Student: What surface of the target does this binder cover?

Tutor: A mostly helical patch, with adjoining loop and strand residues, on an antibiotic biosynthesis monooxygenase domain protein from Leadbettera azotonutricia. It mixes hydrophobic and charged side chains. The structures, and whether a swap strengthens, weakens or preserves binding, are all computed rather than measured.

Student: The target sequence is: MKPCSCLLYLFSMLIRYNTAITLIRKDYMVKVIATNYLNPDKAKDAEPIFRELIAATRKEKGCIEYRLFKKNGEPGVYVFIEEWESQPILDKHMASEHFTRLIPQIDKFKIKDMGVQILEEFK

The binder, a nanobody, starts as: EVQLQASGGGFVQPGGSLRLSCAASGYTSSIHVVGWFRQAPGKEREFVSAINSYWRVVTYYADSVKGRFTISRDNSKNTVYLQMNSLRAEDTATYYCAPAVYKSGDDFEPSGGYWGQGTQVTVSS

Predicted structure:
């Protein structure tokens, strides 16, 4: 009687399955919605900082879309709509010189925490 | 003004472990990326590991330390740790921590701040 043989088989199957999943997932594009809530009375002073951030970010390899919108009817609310070739590329963006320098300057204008949504396309 | 102070170095045998600490003082709420760097005598300073804590925690490692070193951050967000396992003679260096930025490939560079004198790690057979 060999009860351990069944367990070893199942364990081997789980290892192979996890490896395949990892390889498939590394190339997925990443869609981001990032909502910034700034003090409406001072938000205009942040706009030159946003412009510099946008200009530098659009030069990054793997940045597919990087656009900032003012939310209609809600002064001080600025929404980034972003798309990146992969999660590792987004992670590099968040550690870039322009991000690490400019984001703290924009944070001084915020009145509450940024809302971040990572989205997957529905097909 | 932000100052990052590295500590926890020491003497260890090959295969041993050490845990380094990087404590921040001064205005710290705006530092998202902290990196560990090292310099051995006669060599250039090189990147070891970095941690980004902005939206979520993302960790980065030089190829030479992947699988052996683990970077982490205390929930208080005032201290970054470098757990160094399976230490080798080649890991002997003065270790520094600093604010960091991504450079290229899997490499980072310091972005500013005061680095202090670092902490010595000596791996001796």
């Amino acid at each position: 009687m060999k009860p351990c043989s069944c367990l070893l088989y199942l364990f081997s199957m789980l290892i192979r399955y996890n490896t395949a999943i990892t390889l498939i997932r590394k190339d997925y594009m990443v869609k981001v919605i990032a909502t910034n809530y700034l003090n409406p009375d001072k938000a205009k002073d942040a706009e030159p900082i946003f412009r510099e951030l946008i200009a530098a970010t659009r030069k990054e390899k793997g940045c597919i879309e990087y656009r900032l919108f003012k939310k209609n009817g809600e002064p001080g609310v600025y929404v980034f709509i972003e798309e990146w070739e992969s999660q590792p590329i987004l992670d590099k963006h968040m550690a870039s010189e322009h991000f690490t320098r400019l984001i703290p300057q924009i944070d001084k204008f915020k009145i509450k925490d940024m809302g971040v949504q990572i989205l997957e396309e529905f097909k | 003004e932000v100052q990052l102070q590295a500590s926890g170095g020491g003497f260890v045998q090959p295969g041993g472990s050490l845990r380094l600490s990087c404590a921040a003082s001064g205005y710290t709420s705006s530092i998202h990326v902290v990196g560990w760097f090292r310099q051995a005598p006669g060599k250039e300073r090189e990147f070891v590991s970095a941690i980004n804590s902005y939206w979520r925690v993302v960790t980065y490692y030089a190829d030479s330390v992947k699988g052996r070193f683990t970077i982490s951050r205390d929930n208080s967000k005032n201290t970054v740790y470098l757990q160094m396992n399976s230490l080798r003679a080649e890991d002997t260096a003065t270790y520094y921590c600093a604010p960091a930025v991504y450079k290229s490939g899997d490499d980072f560079e310091p972005s500013g701040g005061y680095w202090g004198q670092g902490t010595q790690v000596t791996v001796s057979s």

Numbering runs sequentially along each chain, without an antibody scheme. Does the binder's N52Y mutant bind better or worse than the start?

Tutor: Far worse, by prediction, so the starting design stays. N52, in CDR2, hydrogen-bonds to the backbone of target M94. Tyrosine instead lies against target M94 and F99, while binder V101 loses contact with target T100. The ring may be too bulky to let the neighbouring loop settle.

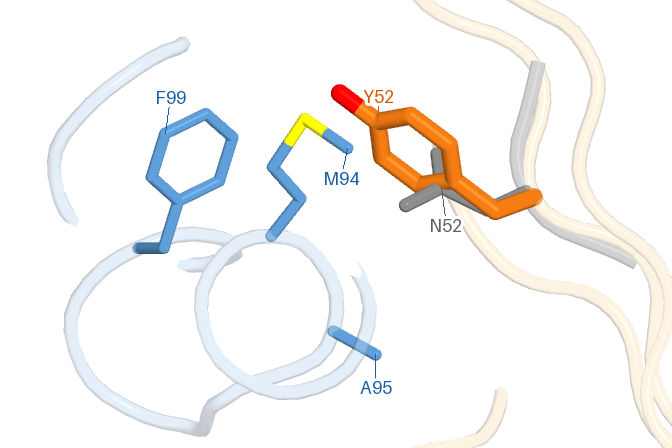
N52Y near target M94, A95 and F99, with the old side chain gray, the new one orange and target residues blue. Only one of the repeated predictions is pictured each time, with dashes for its possible hydrogen bonds; the discussion ignores those that don't recur across predictions.

Student: How does predicted affinity change with S30G?

Tutor: It rises, making this the best design so far. S30, in CDR1, rests against target P104, whereas glycine only grazes target T100 and P104. The contacts don't explain the gain, though glycine's backbone freedom might help the loop fit.

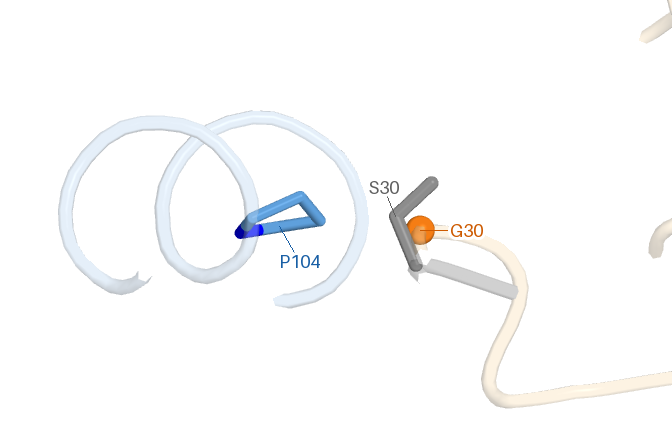
S30G beside target P104.

Student: With G30 carried forward, what's V101L likely to do to binding?

Tutor: The prediction is a sharp loss. V101, in CDR3, sits against target E97 and T100, and with leucine the binder cannot be placed reliably. Leucine branches farther from the backbone and may fit poorly, but that is an inference.

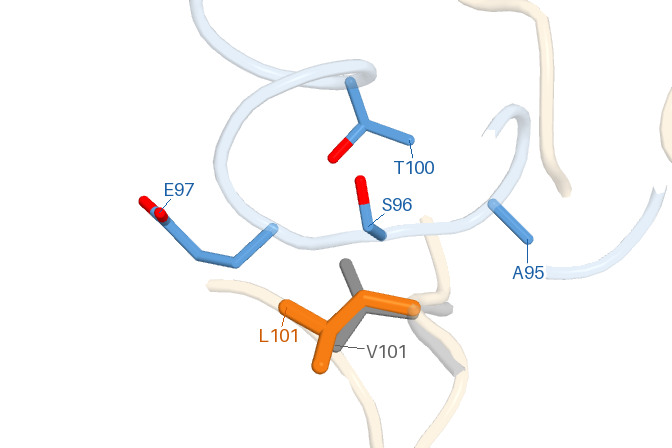
V101L with target A95, S96, E97 and T100.

Student: I'm deciding whether to order R56A. Is it better or worse than the best design so far?

Tutor: Much worse; predicted binding drops steeply. R56, in CDR2, forms a salt bridge with target D91, while alanine makes no lasting contact. Pairing a long, positive side chain with that carboxylate appears valuable.

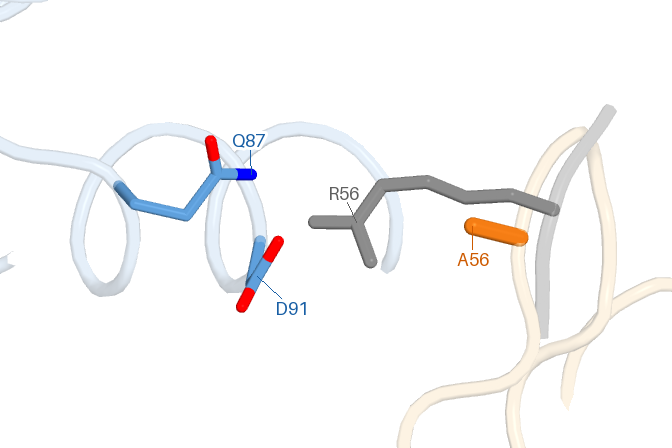
R56A near target Q87 and D91.

Student: Describe the change in predicted affinity from Y54F.

Tutor: It falls. Y54, in CDR2, nestles against target F99, I103 and M114 and hydrogen-bonds to target K110. Phenylalanine keeps those hydrophobic contacts and adds target M94, but lacks the hydroxyl for the bond. Tyrosine seems to suit this boundary between oily and charged surface.

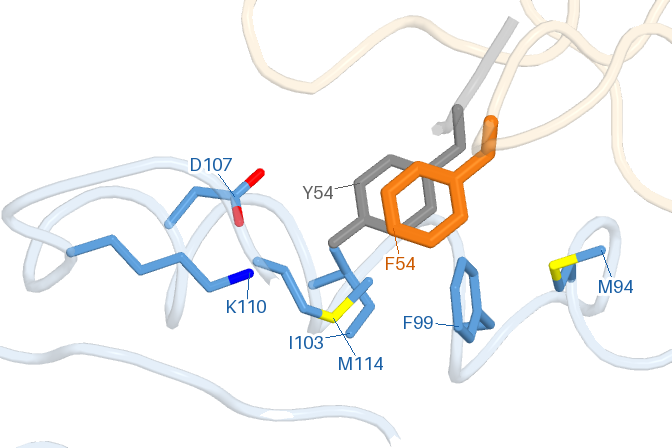
Y54F among target M94, F99, I103, D107, K110 and M114.

Student: What are Y54K and R56K likely to do together?

Tutor: They are expected to diminish binding greatly. Binder K56 keeps the salt bridge to target D91, and binder K54 makes one to target D107, but tyrosine's contacts vanish. Binder W55 also loses target I118, and binder V101 loses target T100. A new charge pair probably cannot repay the lost packing, although neither swap is isolated here.

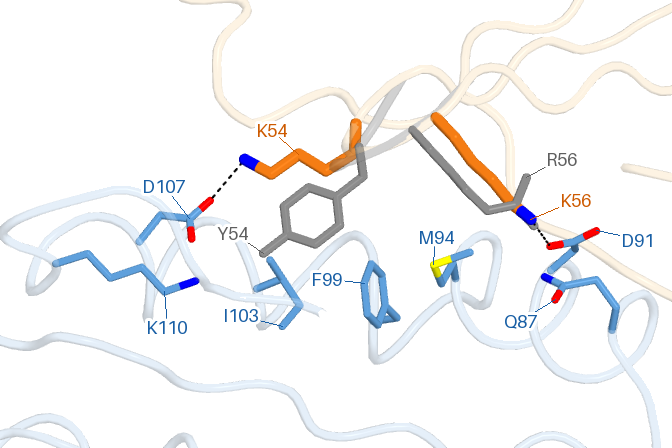
Y54K and R56K with target residues including D91, F99, I103, D107 and K110.

Student: Would N52F bind better or worse than the best design so far?

Tutor: Worse; modelled binding drops. Phenylalanine trades the hydrogen bond to target M94's backbone for packing against target D91, M94 and A95. Binder W55 gains target L90, but binder V101 loses target T100, as it does with N52Y. That repetition suggests a ring here disturbs the fit of CDR3.

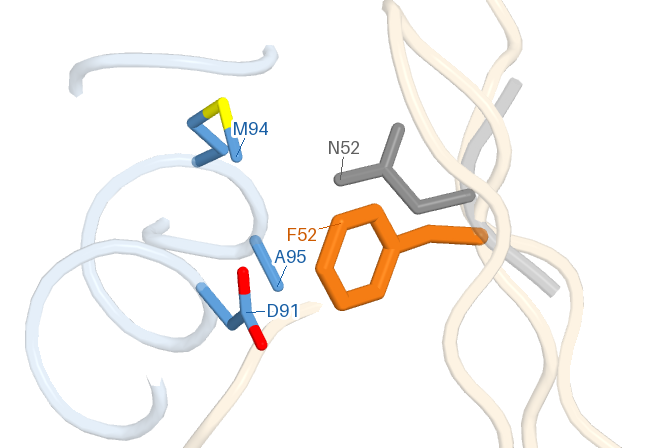
N52F beside target D91, M94 and A95.

Student: What happens to predicted affinity with Y54N plus D106W?

Tutor: It falls a long way. The pair removes Y54's hydrophobic packing and its bond to target K110, along with the salt bridge from D106, in CDR3, to target K92. No trustworthy arrangement emerges for the mutant, and either swap could be responsible.

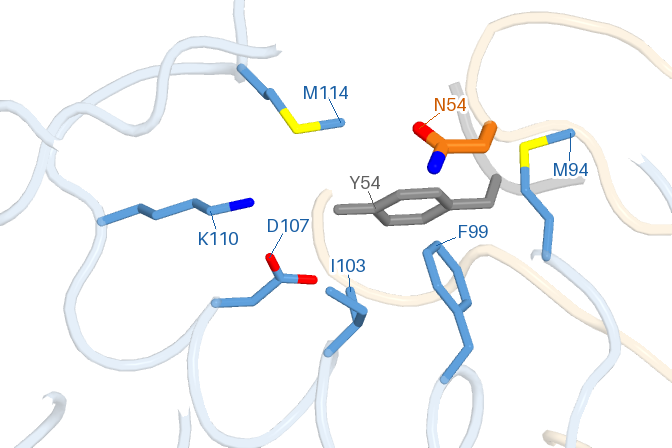
Y54N with target M94, F99, I103, D107, K110 and M114.

Student: What's V57T with A100M likely to do?

Tutor: Likely enhance binding, by the predictions, so both join G30 in the best design so far. Binder position 57, in CDR2, has no consistent target contact as valine or threonine. Binder A100, in CDR3, has none either, and methionine merely brushes target T100. These contacts leave the gain unexplained, and neither swap can take sole credit.

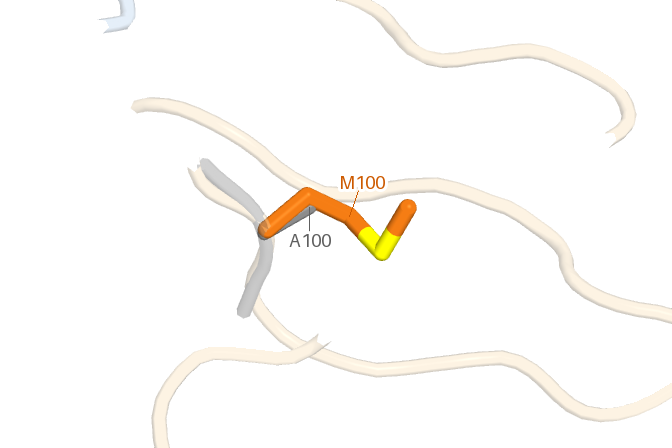
A100M, with no target residue close enough to be drawn.

Student: On that background, is N52I better or worse?

Tutor: Better; predicted binding improves, and I52 is carried forward. Isoleucine gives up the hydrogen bond to target M94's backbone and presses against target M94 and A95. Binder V33, Y54 and W55 gain contacts with target T100, M94 and L90 respectively, while framework Y60 loses its packing and hydrogen bond with target D91. A hydrophobic side chain smaller than the rings seems to let its neighbours seat closely.

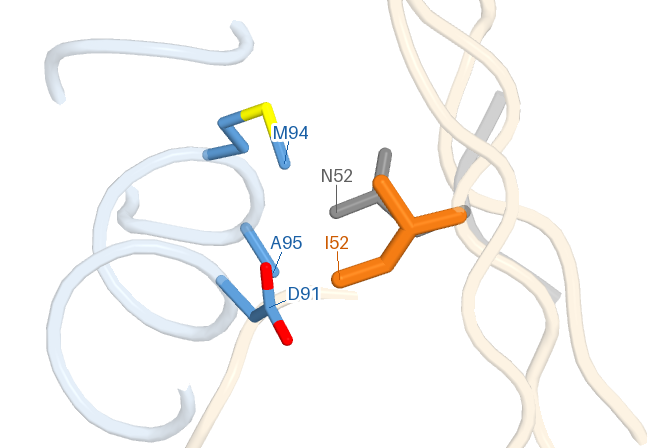
N52I near target D91, M94 and A95, with the old binder laid onto the new pose.

Student: How does predicted affinity respond to F108H?

Tutor: It drops heavily. F108, in CDR3, lies against target A95, and the histidine mutant has no dependable pose. A smaller, more polar ring may cover that methyl group poorly or support the loop less well.

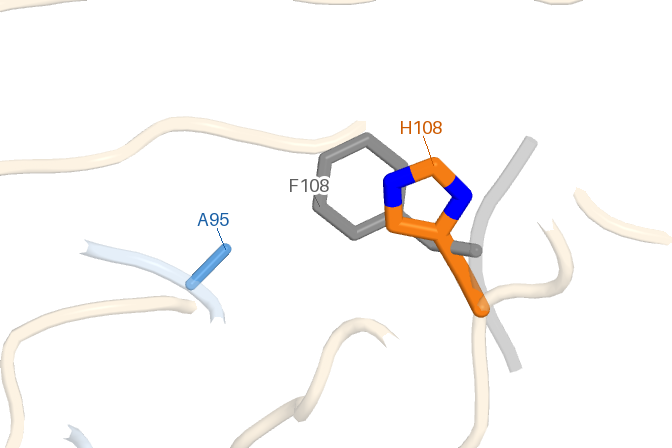
F108H beside target A95.

Student: What's Y102A likely to do to binding?

Tutor: Likely nothing; it is predicted to be about the same, so Y102 stays. This CDR3 tyrosine touches target K92 and A95, and its backbone hydrogen-bonds to the backbone of that alanine. The mutant keeps the bond and the K92 contact. Binder F108 gains contact with target K92, while binder D106 loses its salt bridge there. Both the ring and that bridge appear dispensable in this setting.

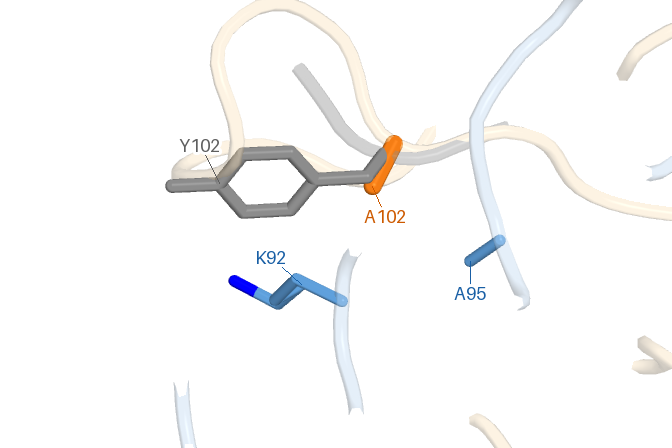
Y102A with target K92 and A95.

Student: If I order Y102I, should I expect better or worse binding?

Tutor: Neither; predicted binding is about level, and the best design so far is unchanged. Isoleucine keeps tyrosine's contacts with target K92 and A95, including the backbone bond, though binder G105 loses its backbone hydrogen bond to target K92. Again, the main chain seems to matter more than the side chain here.

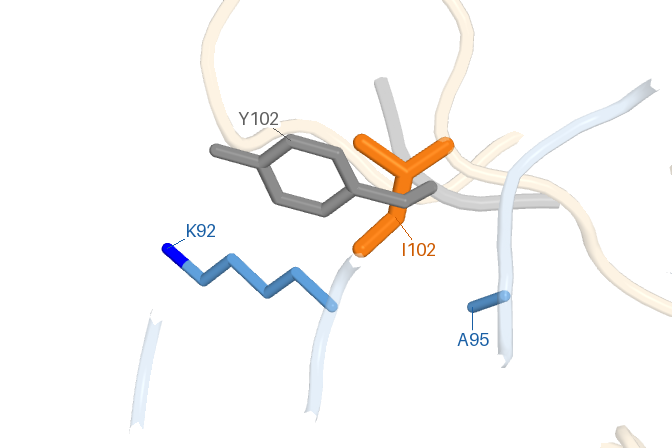
Y102I with target K92 and A95.

Student: Describe the change in predicted affinity from R56L with Y102K.

Tutor: It falls sharply. Binder R56 leans on target Q87 and M94 besides pairing with D91, and binder Y102 meets target K92 and A95. The mutant's placement is too uncertain to read contacts from. Given R56A, the missing arginine is a plausible cause, but a lysine near target K92 could also be repelled.

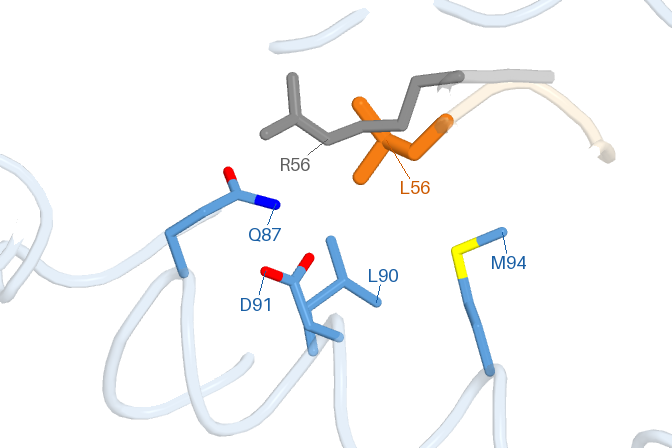
R56L near target Q87, L90, D91 and M94.

Student: What are H32R and G105V likely to do?

Tutor: Diminish binding severely, the predictions say. H32, in CDR1, hydrogen-bonds to target M94's backbone and tucks against target F99 and T100, whereas arginine only skims target D107. In CDR3, valine loses G105's backbone bond to target K92, and binder V33 also loses target T100. Histidine's compact fit may be the greater loss, but the swaps aren't separated.

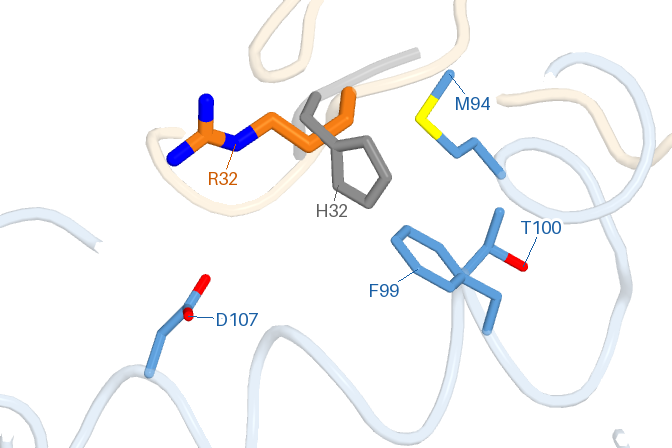
H32R with target M94, F99, T100 and D107.

Student: Does V101I bind better or worse than the best design so far?

Tutor: Neither; computed binding is about the same, so V101 stays. Isoleucine keeps valine's contacts with target E97 and T100, though binder V33 loses target T100. Both residues branch at the beta carbon, which may explain why isoleucine is tolerated and leucine isn't.

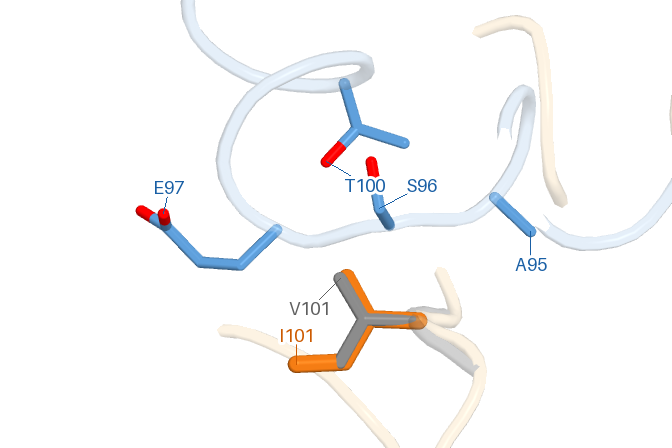
V101I with target A95, S96, E97 and T100.

Student: Which design is best overall?

Tutor: The one carrying S30G, N52I, V57T and A100M. It is predicted to bind far better than the start, with a confidently modelled interface. Its sequence is: EVQLQASGGGFVQPGGSLRLSCAASGYTSGIHVVGWFRQAPGKEREFVSAIISYWRTVTYYADSVKGRFTISRDNSKNTVYLQMNSLRAEDTATYYCAPMVYKSGDDFEPSGGYWGQGTQVTVSS

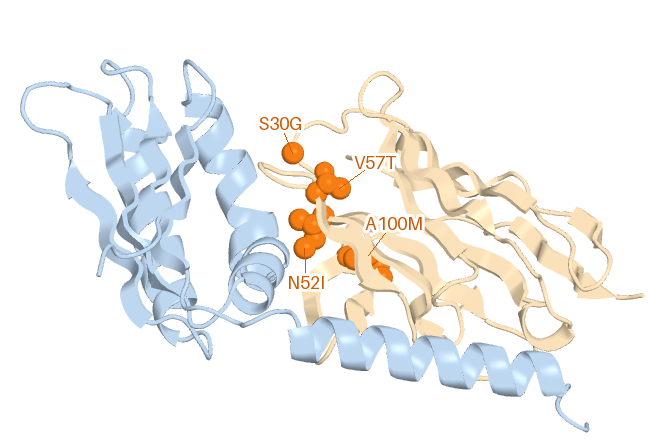
The final complex, with the target pale blue, the binder pale orange and side chains that differ from the start as orange spheres.

Student: So what does this target want from a binder?

Tutor: The predictions favor hydrophobic cover around target M94, A95, F99 and M114, with polar partners at the edges. In CDR2, that means isoleucine at 52, tyrosine at 54 with its hydroxyl toward target D107 and K110, and arginine at 56 facing target D91. Binder W55 reaches target V116 and I118, though no mutant tests it.

Elsewhere on the binder, they favor glycine at 30, a beta-branched residue at 101, phenylalanine at 108, T57 and M100 as a pair and, less certainly, histidine at 32. Position 102 accepts tyrosine, alanine or isoleucine, all of which keep the backbone bond to target A95.

They argue against aromatic rings at binder position 52, leucine at 101, histidine at 108, and removing either the hydroxyl at 54 or the positive side chain at 56.